Designing a minibinder against GrdX

The site on the GrdX protein of Dethiosulfovibrio poses a problem of mixed chemistry. Aromatic and aliphatic side chains share a helix with aspartates, while arginines and a serine-bearing loop lie alongside. A binder has to cover the greasy surface without stranding those polar groups.

The target sequence is: MIVVTNNEKTRDSLPMAQWVDGTALDVLDEVESMLRTGYGLVSAPLSANNRLNRSPYRSIILGKQGTWSGDDLELVDKARAFLKSQRIVQDSSADVDYRWIDADLAKTAWDEGMKLGLQRRDPKGAPHE

The starting minibinder, 63 residues long, is: SAAEKRSAKFQKLYKELMKEEREKLREARKNGDDEKALAKIRKEYADKIDALLDEYYPGDDAN

Folding the sequences together gives this model.
Amino acid sequence: MIVVTNNEKTRDSLPMAQWVDGTALDVLDEVESMLRTGYGLVSAPLSANNRLNRSPYRSIILGKQGTWSGDDLELVDKARAFLKSQRIVQDSSADVDYRWIDADLAKTAWDEGMKLGLQRRDPKGAPHE
Amino acid sequence: SAAEKRSAKFQKLYKELMKEEREKLREARKNGDDEKALAKIRKEYADKIDALLDEYYPGDDAN
């Protein structure tokens, strides 16, 4: 798994990161590029919470092979359209907390993805795990 | 600093809300509740997080 992120706290707290020096829209563009090379979504590109979706920070977790249903590219397209329709929070006293929330959600999604990976059978038919 | 203390309190309350949501979702799944019921729980906590942000950072949403 790898996290695609513009959040330095997320980059520094997870073992594998694709750094994006840019906006949340730039993160989505990098995610799309990586999806087209064979990655799949592990975490959702949008939150159910509208204020969190307006955060300047975005961290999206990808796996080598998305094993979950749905058109991952379509989900990213919907996320891009939503972000273009929103005013991203700027110069906020909440910036520290937006950064912290994004990193916390990314860590949670990463830990769940690792747990599911540990419970799946190895493609090579490795011993029980 | 006052900003650091506010952030620490916000983060604690945020974590408590997320823990409550996870517990409610776990109980709902155990009871065999459908996806509509689970979506209701997720919406409830999304609204609570919005309210928490409004309490701690009211100016951000107005702009």

It meets the target through two helices and a C-terminal loop. All structures and outcomes here are computed rather than measured, and real binding may differ. Mutations always refer to the binder, and each trial is made on the current lead, initially the starting design.

Trial 1 combines R6S and Q11N, and I'd call the pair a predicted loser for binding. In the lead's first helix, Arg6 only grazes target Ser93, whereas Gln11 hydrogen bonds to target Asp97 and Trp100 and rests against the indole. The shorter asparagine may not reach those partners, but the variant cannot be placed reliably, and neither mutation can be blamed alone.

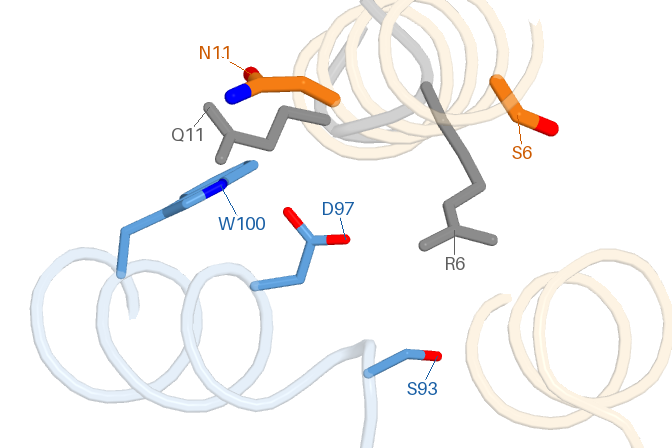
R6S and Q11N beside target Ser93, Asp97 and Trp100, with old side chains in gray, new ones in orange and target residues in blue. Each close-up shows one of several predicted models, with close polar atoms joined by dashes; the description keeps to bonds found in a majority of the models.

In trial 2, the Y57T variant is predicted to associate far less readily than the current lead. Tyr57, in the binder's loop, lies across target Ser93, Ala94 and Asp97, hydrogen bonding to that aspartate and, through its backbone, to target Arg51. No convincing complex emerges with threonine, which is probably too small to replace the ring.

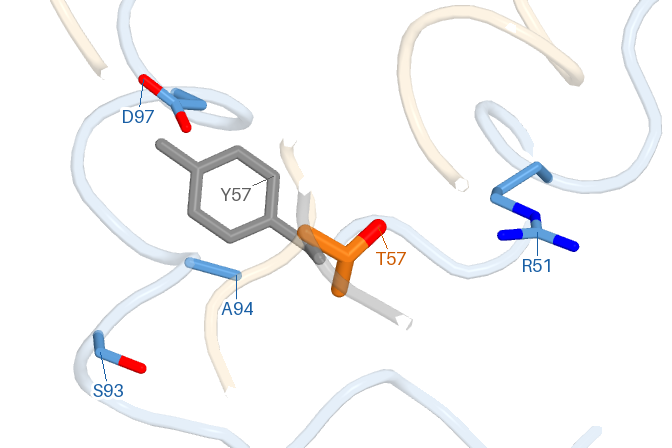
Y57T with target Arg51, Ser93, Ala94 and Asp97.

Trial 3, K15V, is expected to be neutral for binding. Lys15 in the binder's first helix leans on target Trp100 and forms a salt bridge with target Asp104. Valine keeps the tryptophan contact and gives up the charge pair, which therefore looks dispensable, although new contacts elsewhere may compensate. The lead keeps its lysine.

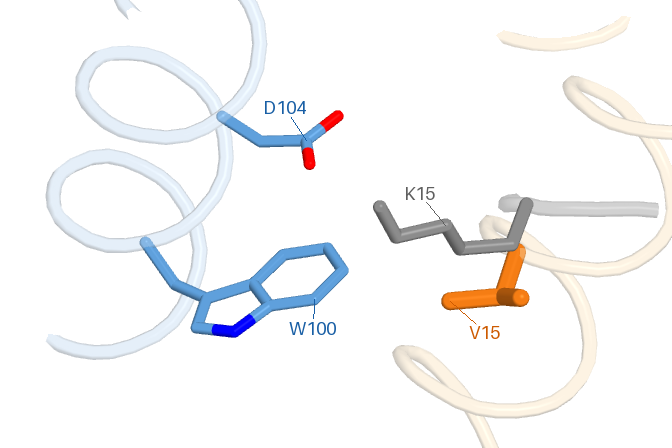
K15V beside target Trp100 and Asp104.

Trial 4 is L53W, which I'd call neutral for predicted binding. Leu53, on the binder's second helix, touches target Arg51, and tryptophan extends that reach to target Tyr98 and Ile101. However, binder Ala46 and Asp50 lose their hydrogen bonds to target Asn49. Gain and loss plausibly cancel, and the mutation is not kept.

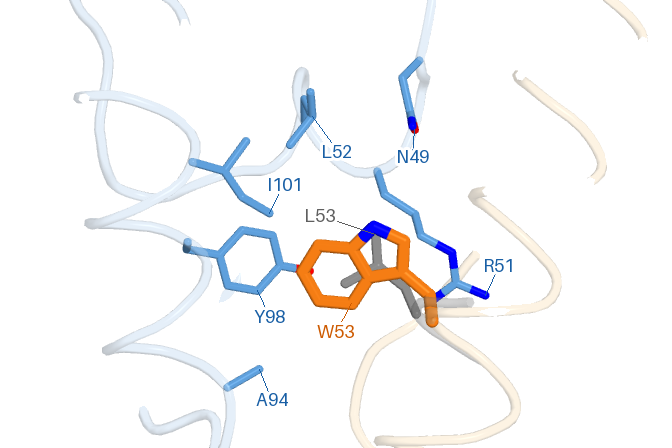
L53W among target Asn49, Arg51, Leu52, Ala94, Tyr98 and Ile101.

The D61N variant of trial 5 is modelled to associate about as readily as the current lead. Asp61 in the binder's loop forms salt bridges with target Arg51 and Arg54, while asparagine simply rests against Arg51. Exposed ion pairs compete with water, which may be why removing these costs so little. Asp61 stays.

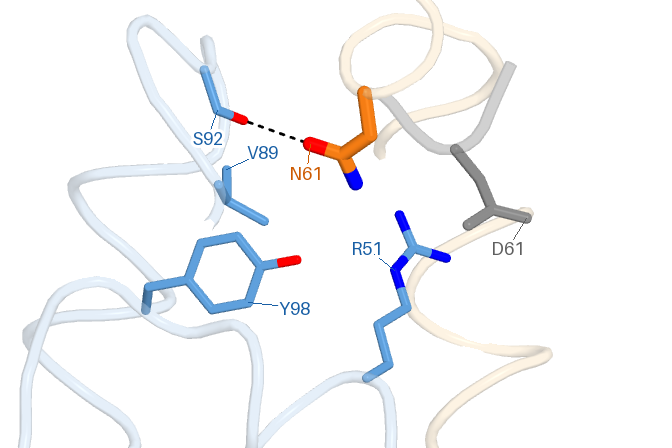
D61N near target Arg51, Val89, Ser92 and Tyr98, with the old binder superimposed on the new pose.

Trial 6, K15L, is likely neutral for binding, going by the prediction. Like valine, leucine stays against target Trp100 and forfeits the bridge to target Asp104. I infer that a hydrocarbon surface is enough here, whether or not it ends in a charge. The lead is unchanged.

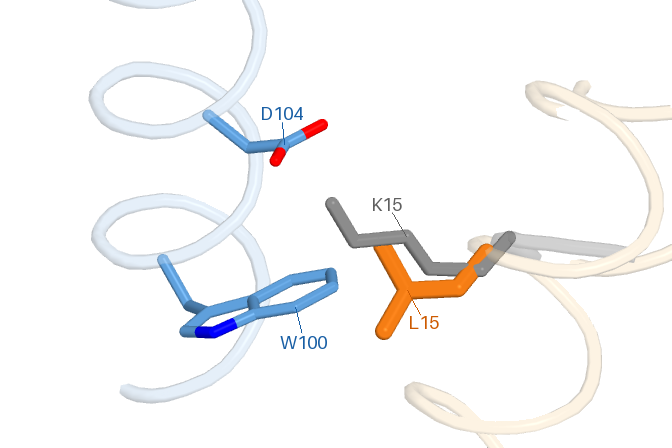
K15L beside target Trp100 and Asp104.

Trial 7 makes L53A, and I'd call it a loser for predicted binding. Alanine removes most of the side chain that met target Arg51, and the binder's placement becomes uncertain. Since tryptophan was tolerated, this position seems to need some bulk.

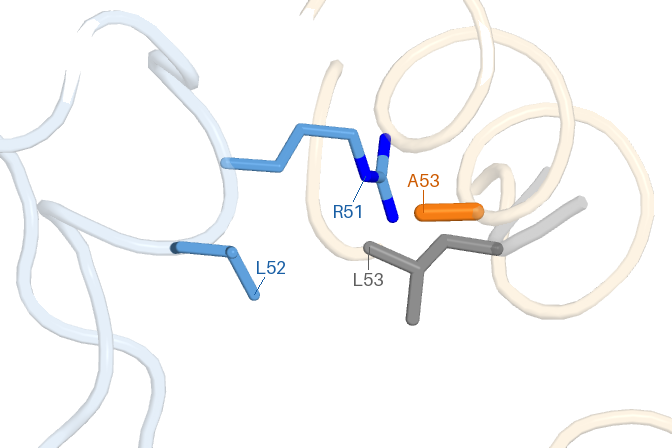
L53A with target Arg51 and Leu52.

In trial 8, the variant carrying F10Q and Y14W is predicted to associate far less readily than the current lead. Binder Phe10 covers target Asp97 and Ile101, and Tyr14, a helical turn along, covers target Trp100 and Ile101. Making one polar and the other larger may spoil this shared patch, though there is no dependable model of the variant to show how.

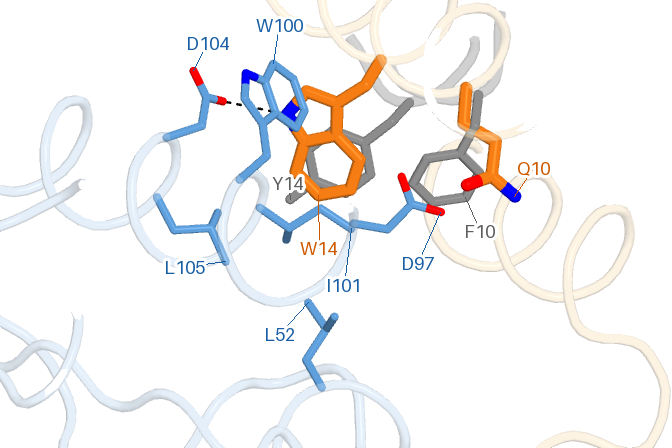
F10Q and Y14W among target Leu52, Asp97, Trp100, Ile101, Asp104 and Leu105.

Trial 9 pairs Q11Y with Y14L and is expected to be strongly detrimental to binding. It replaces both the amide that bonds to target Asp97 and Trp100 and the ring lying over target Trp100 and Ile101. The binder finds no well-defined position, and the two effects cannot be separated.

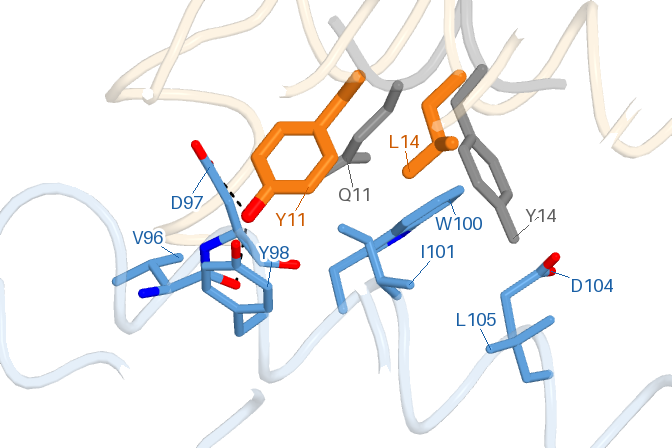
Q11Y and Y14L facing the target helix that carries Asp97, Trp100, Ile101 and Leu105.

Trial 10 is N63G, which I'd call neutral in the prediction. The binder's terminal asparagine only brushes target Arg54 and Arg87, and glycine still skims Arg87. There is apparently little to lose in this design, and Asn63 is retained.

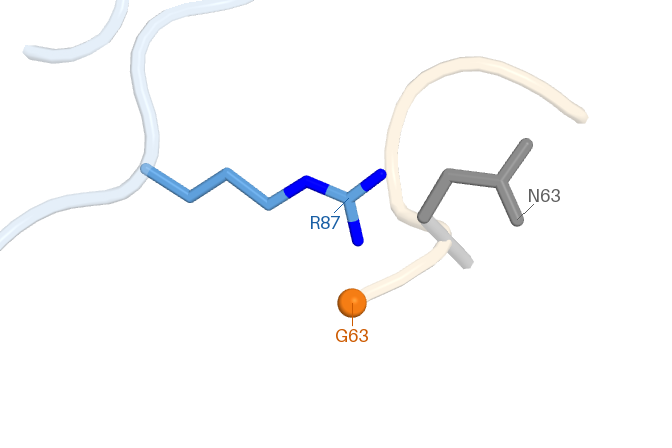
N63G near target Arg87.

The F10D variant of trial 11 is computed to associate far less readily than the current lead. It puts a carboxylate where the ring lay against target Asp97 and Ile101. Lost nonpolar contact and repulsion from Asp97 are reasonable explanations, although the variant gives no trustworthy complex to inspect.

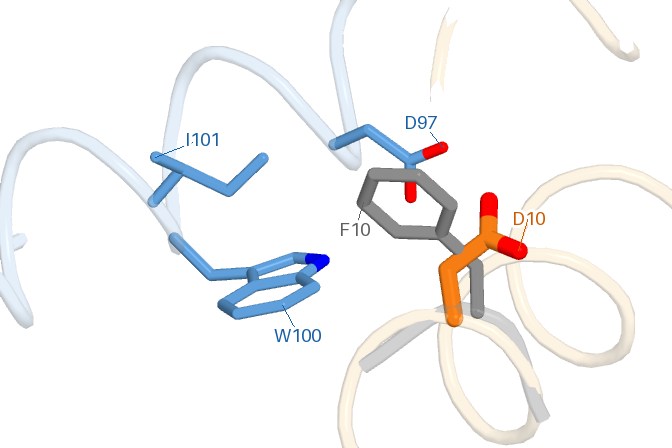
F10D with target Asp97, Trp100 and Ile101.

Trial 12 combines E20Q and Y57F, which together are predicted to benefit binding. Binder position 20 has no persistent target contact before or after. Phe57 lacks the hydroxyl and loses the hydrogen bond to target Asp97, but the binder shifts and the ring now also meets target Arg51, Leu52 and Tyr98. That packing may explain the gain, though Y57F is not tested alone. Both mutations enter the lead.

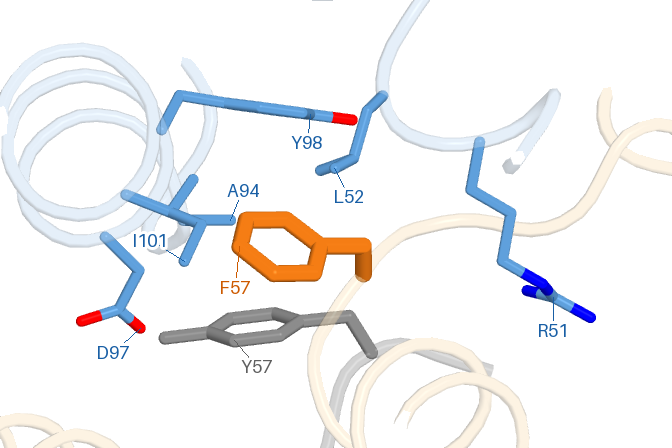
Y57F among target Arg51, Leu52, Ala94, Asp97, Tyr98 and Ile101, with the old binder superimposed on the new pose.

Trial 13 brings E23D, L53F and F57Y, and I'd call the set a big winner for predicted binding. Binder position 23 has no lasting contact in either form. Leu53, which in the current lead touches target Asn49 and Leu52, becomes a ring nestled among target Arg51, Leu52, Ala94, Tyr98 and Ile101. The binder shifts again, its restored Tyr57 and its Gln11 regain hydrogen bonds to target Asp97, and its Asp50 forms a salt bridge with target Arg51. I suspect phenylalanine fills this space better than leucine or the bulkier tryptophan, but the credit belongs to the set, and all three are carried forward.

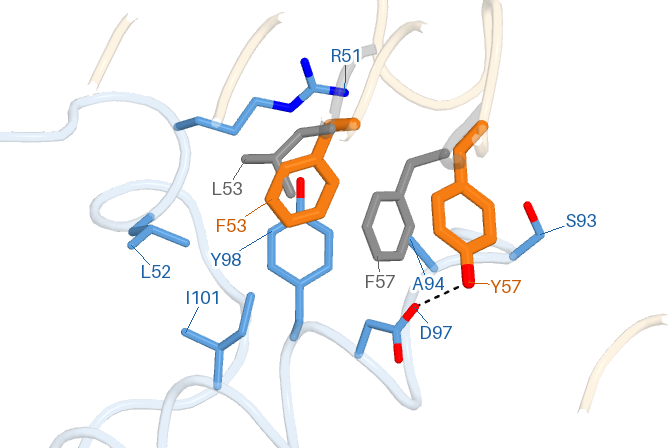
L53F and F57Y among target Arg51, Leu52, Ser93, Ala94, Asp97, Tyr98 and Ile101, with the old binder overlaid on the new pose.

In trial 14, the variant with R42N and Y57R is predicted to associate far less readily than the current lead. Arg42, on the binder's second helix, sits against target Ala48, while Tyr57 spans target Ser93, Ala94 and Asp97. The variant's placement is unreliable. Losing the ring is the likelier cause, given Y57T, but R42N may contribute.

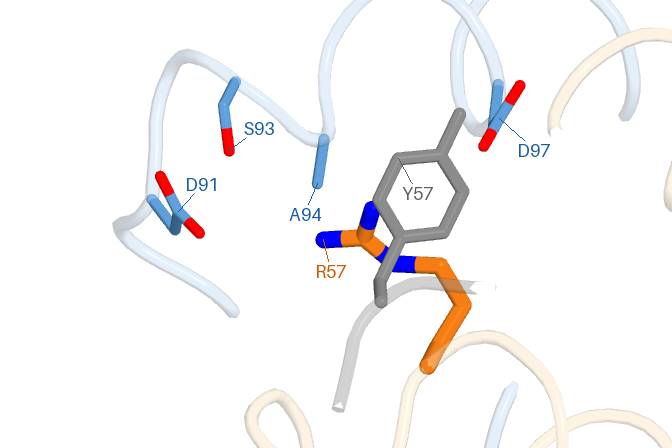
Y57R beside target Asp91, Ser93, Ala94 and Asp97.

Trial 15, R42K, is expected to be neutral for binding. Lysine preserves the charge but only just reaches target Ala48, suggesting that arginine's fuller contact there is worth little. Arg42 remains in the lead.

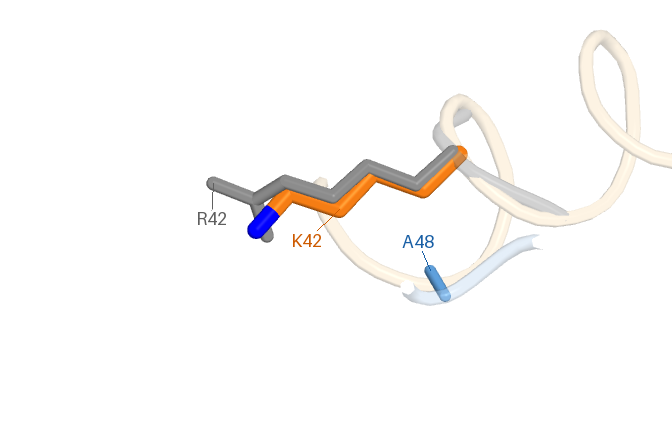
R42K near target Ala48.

Trial 16 is Y14V, and I'd call it a predicted winner. Valine still touches target Trp100 and Ile101. Further along the helix, binder Met18 now meets target Trp100 and Leu105, and binder Arg22 reaches target Thr108. Some contacts go, including binder Gln11's hydrogen bond to Trp100, but the smaller side chain seems to let more of the helix settle against the target. Val14 joins the lead.

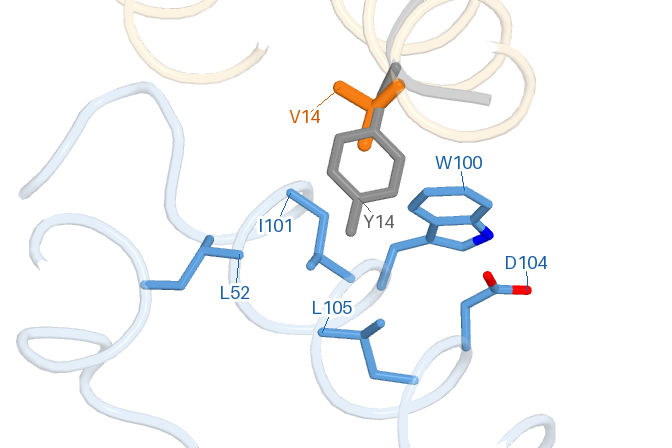
Y14V among target Leu52, Trp100, Ile101, Asp104 and Leu105.

The D60E variant of trial 17 is modelled to associate more readily than the current lead. In the binder's loop, Asp60 hydrogen bonds to target Ser92. Glutamate instead engages target Ser93, including its backbone, and keeps the main-chain bond to target Arg51. Binder Asp61 gains hydrogen bonds to target Ser92 and Tyr98. The extra methylene probably gives the reach for this richer network, and the mutation is kept.

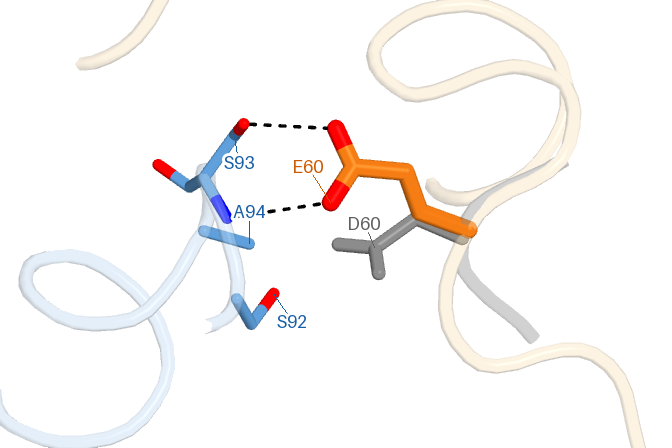
D60E beside target Ser92, Ser93 and Ala94.

Trial 18, F10M, is predicted to be detrimental to binding relative to the current lead. Methionine still lies against target Asp97, so the local contacts do not explain the result. Elsewhere some contacts form and others break, including that of binder Met18 with target Trp100. A rigid ring may seat the helix better than a flexible chain, and Phe10 stays.

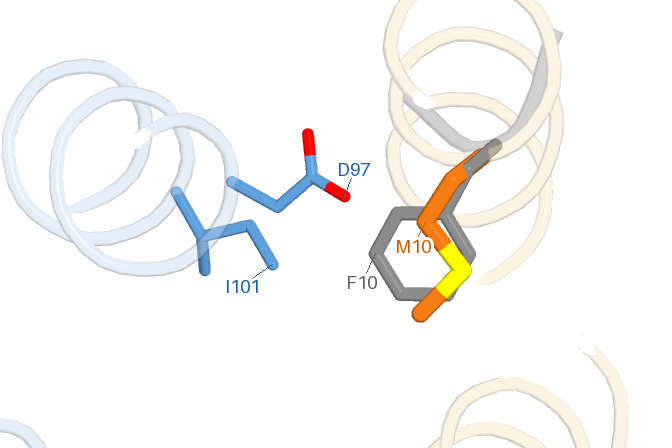
F10M with target Asp97 and Ile101.

The best design is the lead from trial 17, which carries Y14V, E20Q, E23D, L53F and D60E, with position 57 back to tyrosine. It is predicted to bind far better than the start, and its interface is modelled with confidence.

Its sequence is: SAAEKRSAKFQKLVKELMKQERDKLREARKNGDDEKALAKIRKEYADKIDALFDEYYPGEDAN

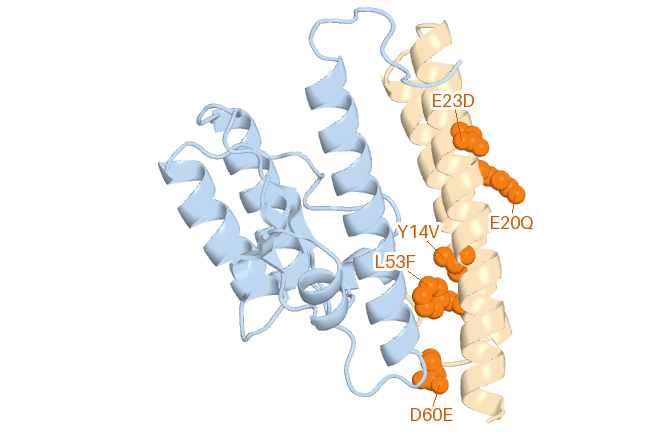
The final complex, with the target in pale blue, the binder in pale orange and side chains that differ from the start as orange spheres.

For this target, the predictions favor a nonpolar core built on binder positions 10, 14, 53 and 57. They prefer phenylalanine at 10, against target Asp97, and compact valine over tyrosine at 14, against target Trp100 and Ile101. Position 53 calls for hydrophobic bulk, and the best designs use phenylalanine to reach target Leu52, Tyr98 and Ile101. At 57 they favor an aromatic ring, either tyrosine or phenylalanine.

Around that core, the predictions favor glutamate at binder position 60 to reach target Ser93, and the best design retains Gln11 opposite target Asp97, although that glutamine is never varied alone. Binder positions 15, 42, 61 and 63 tolerate the single substitutions tried, even where salt bridges are lost. The changes to avoid, on these predictions, are an acid or a flexible chain at 10, a very small side chain at 53, and loss of the ring at 57.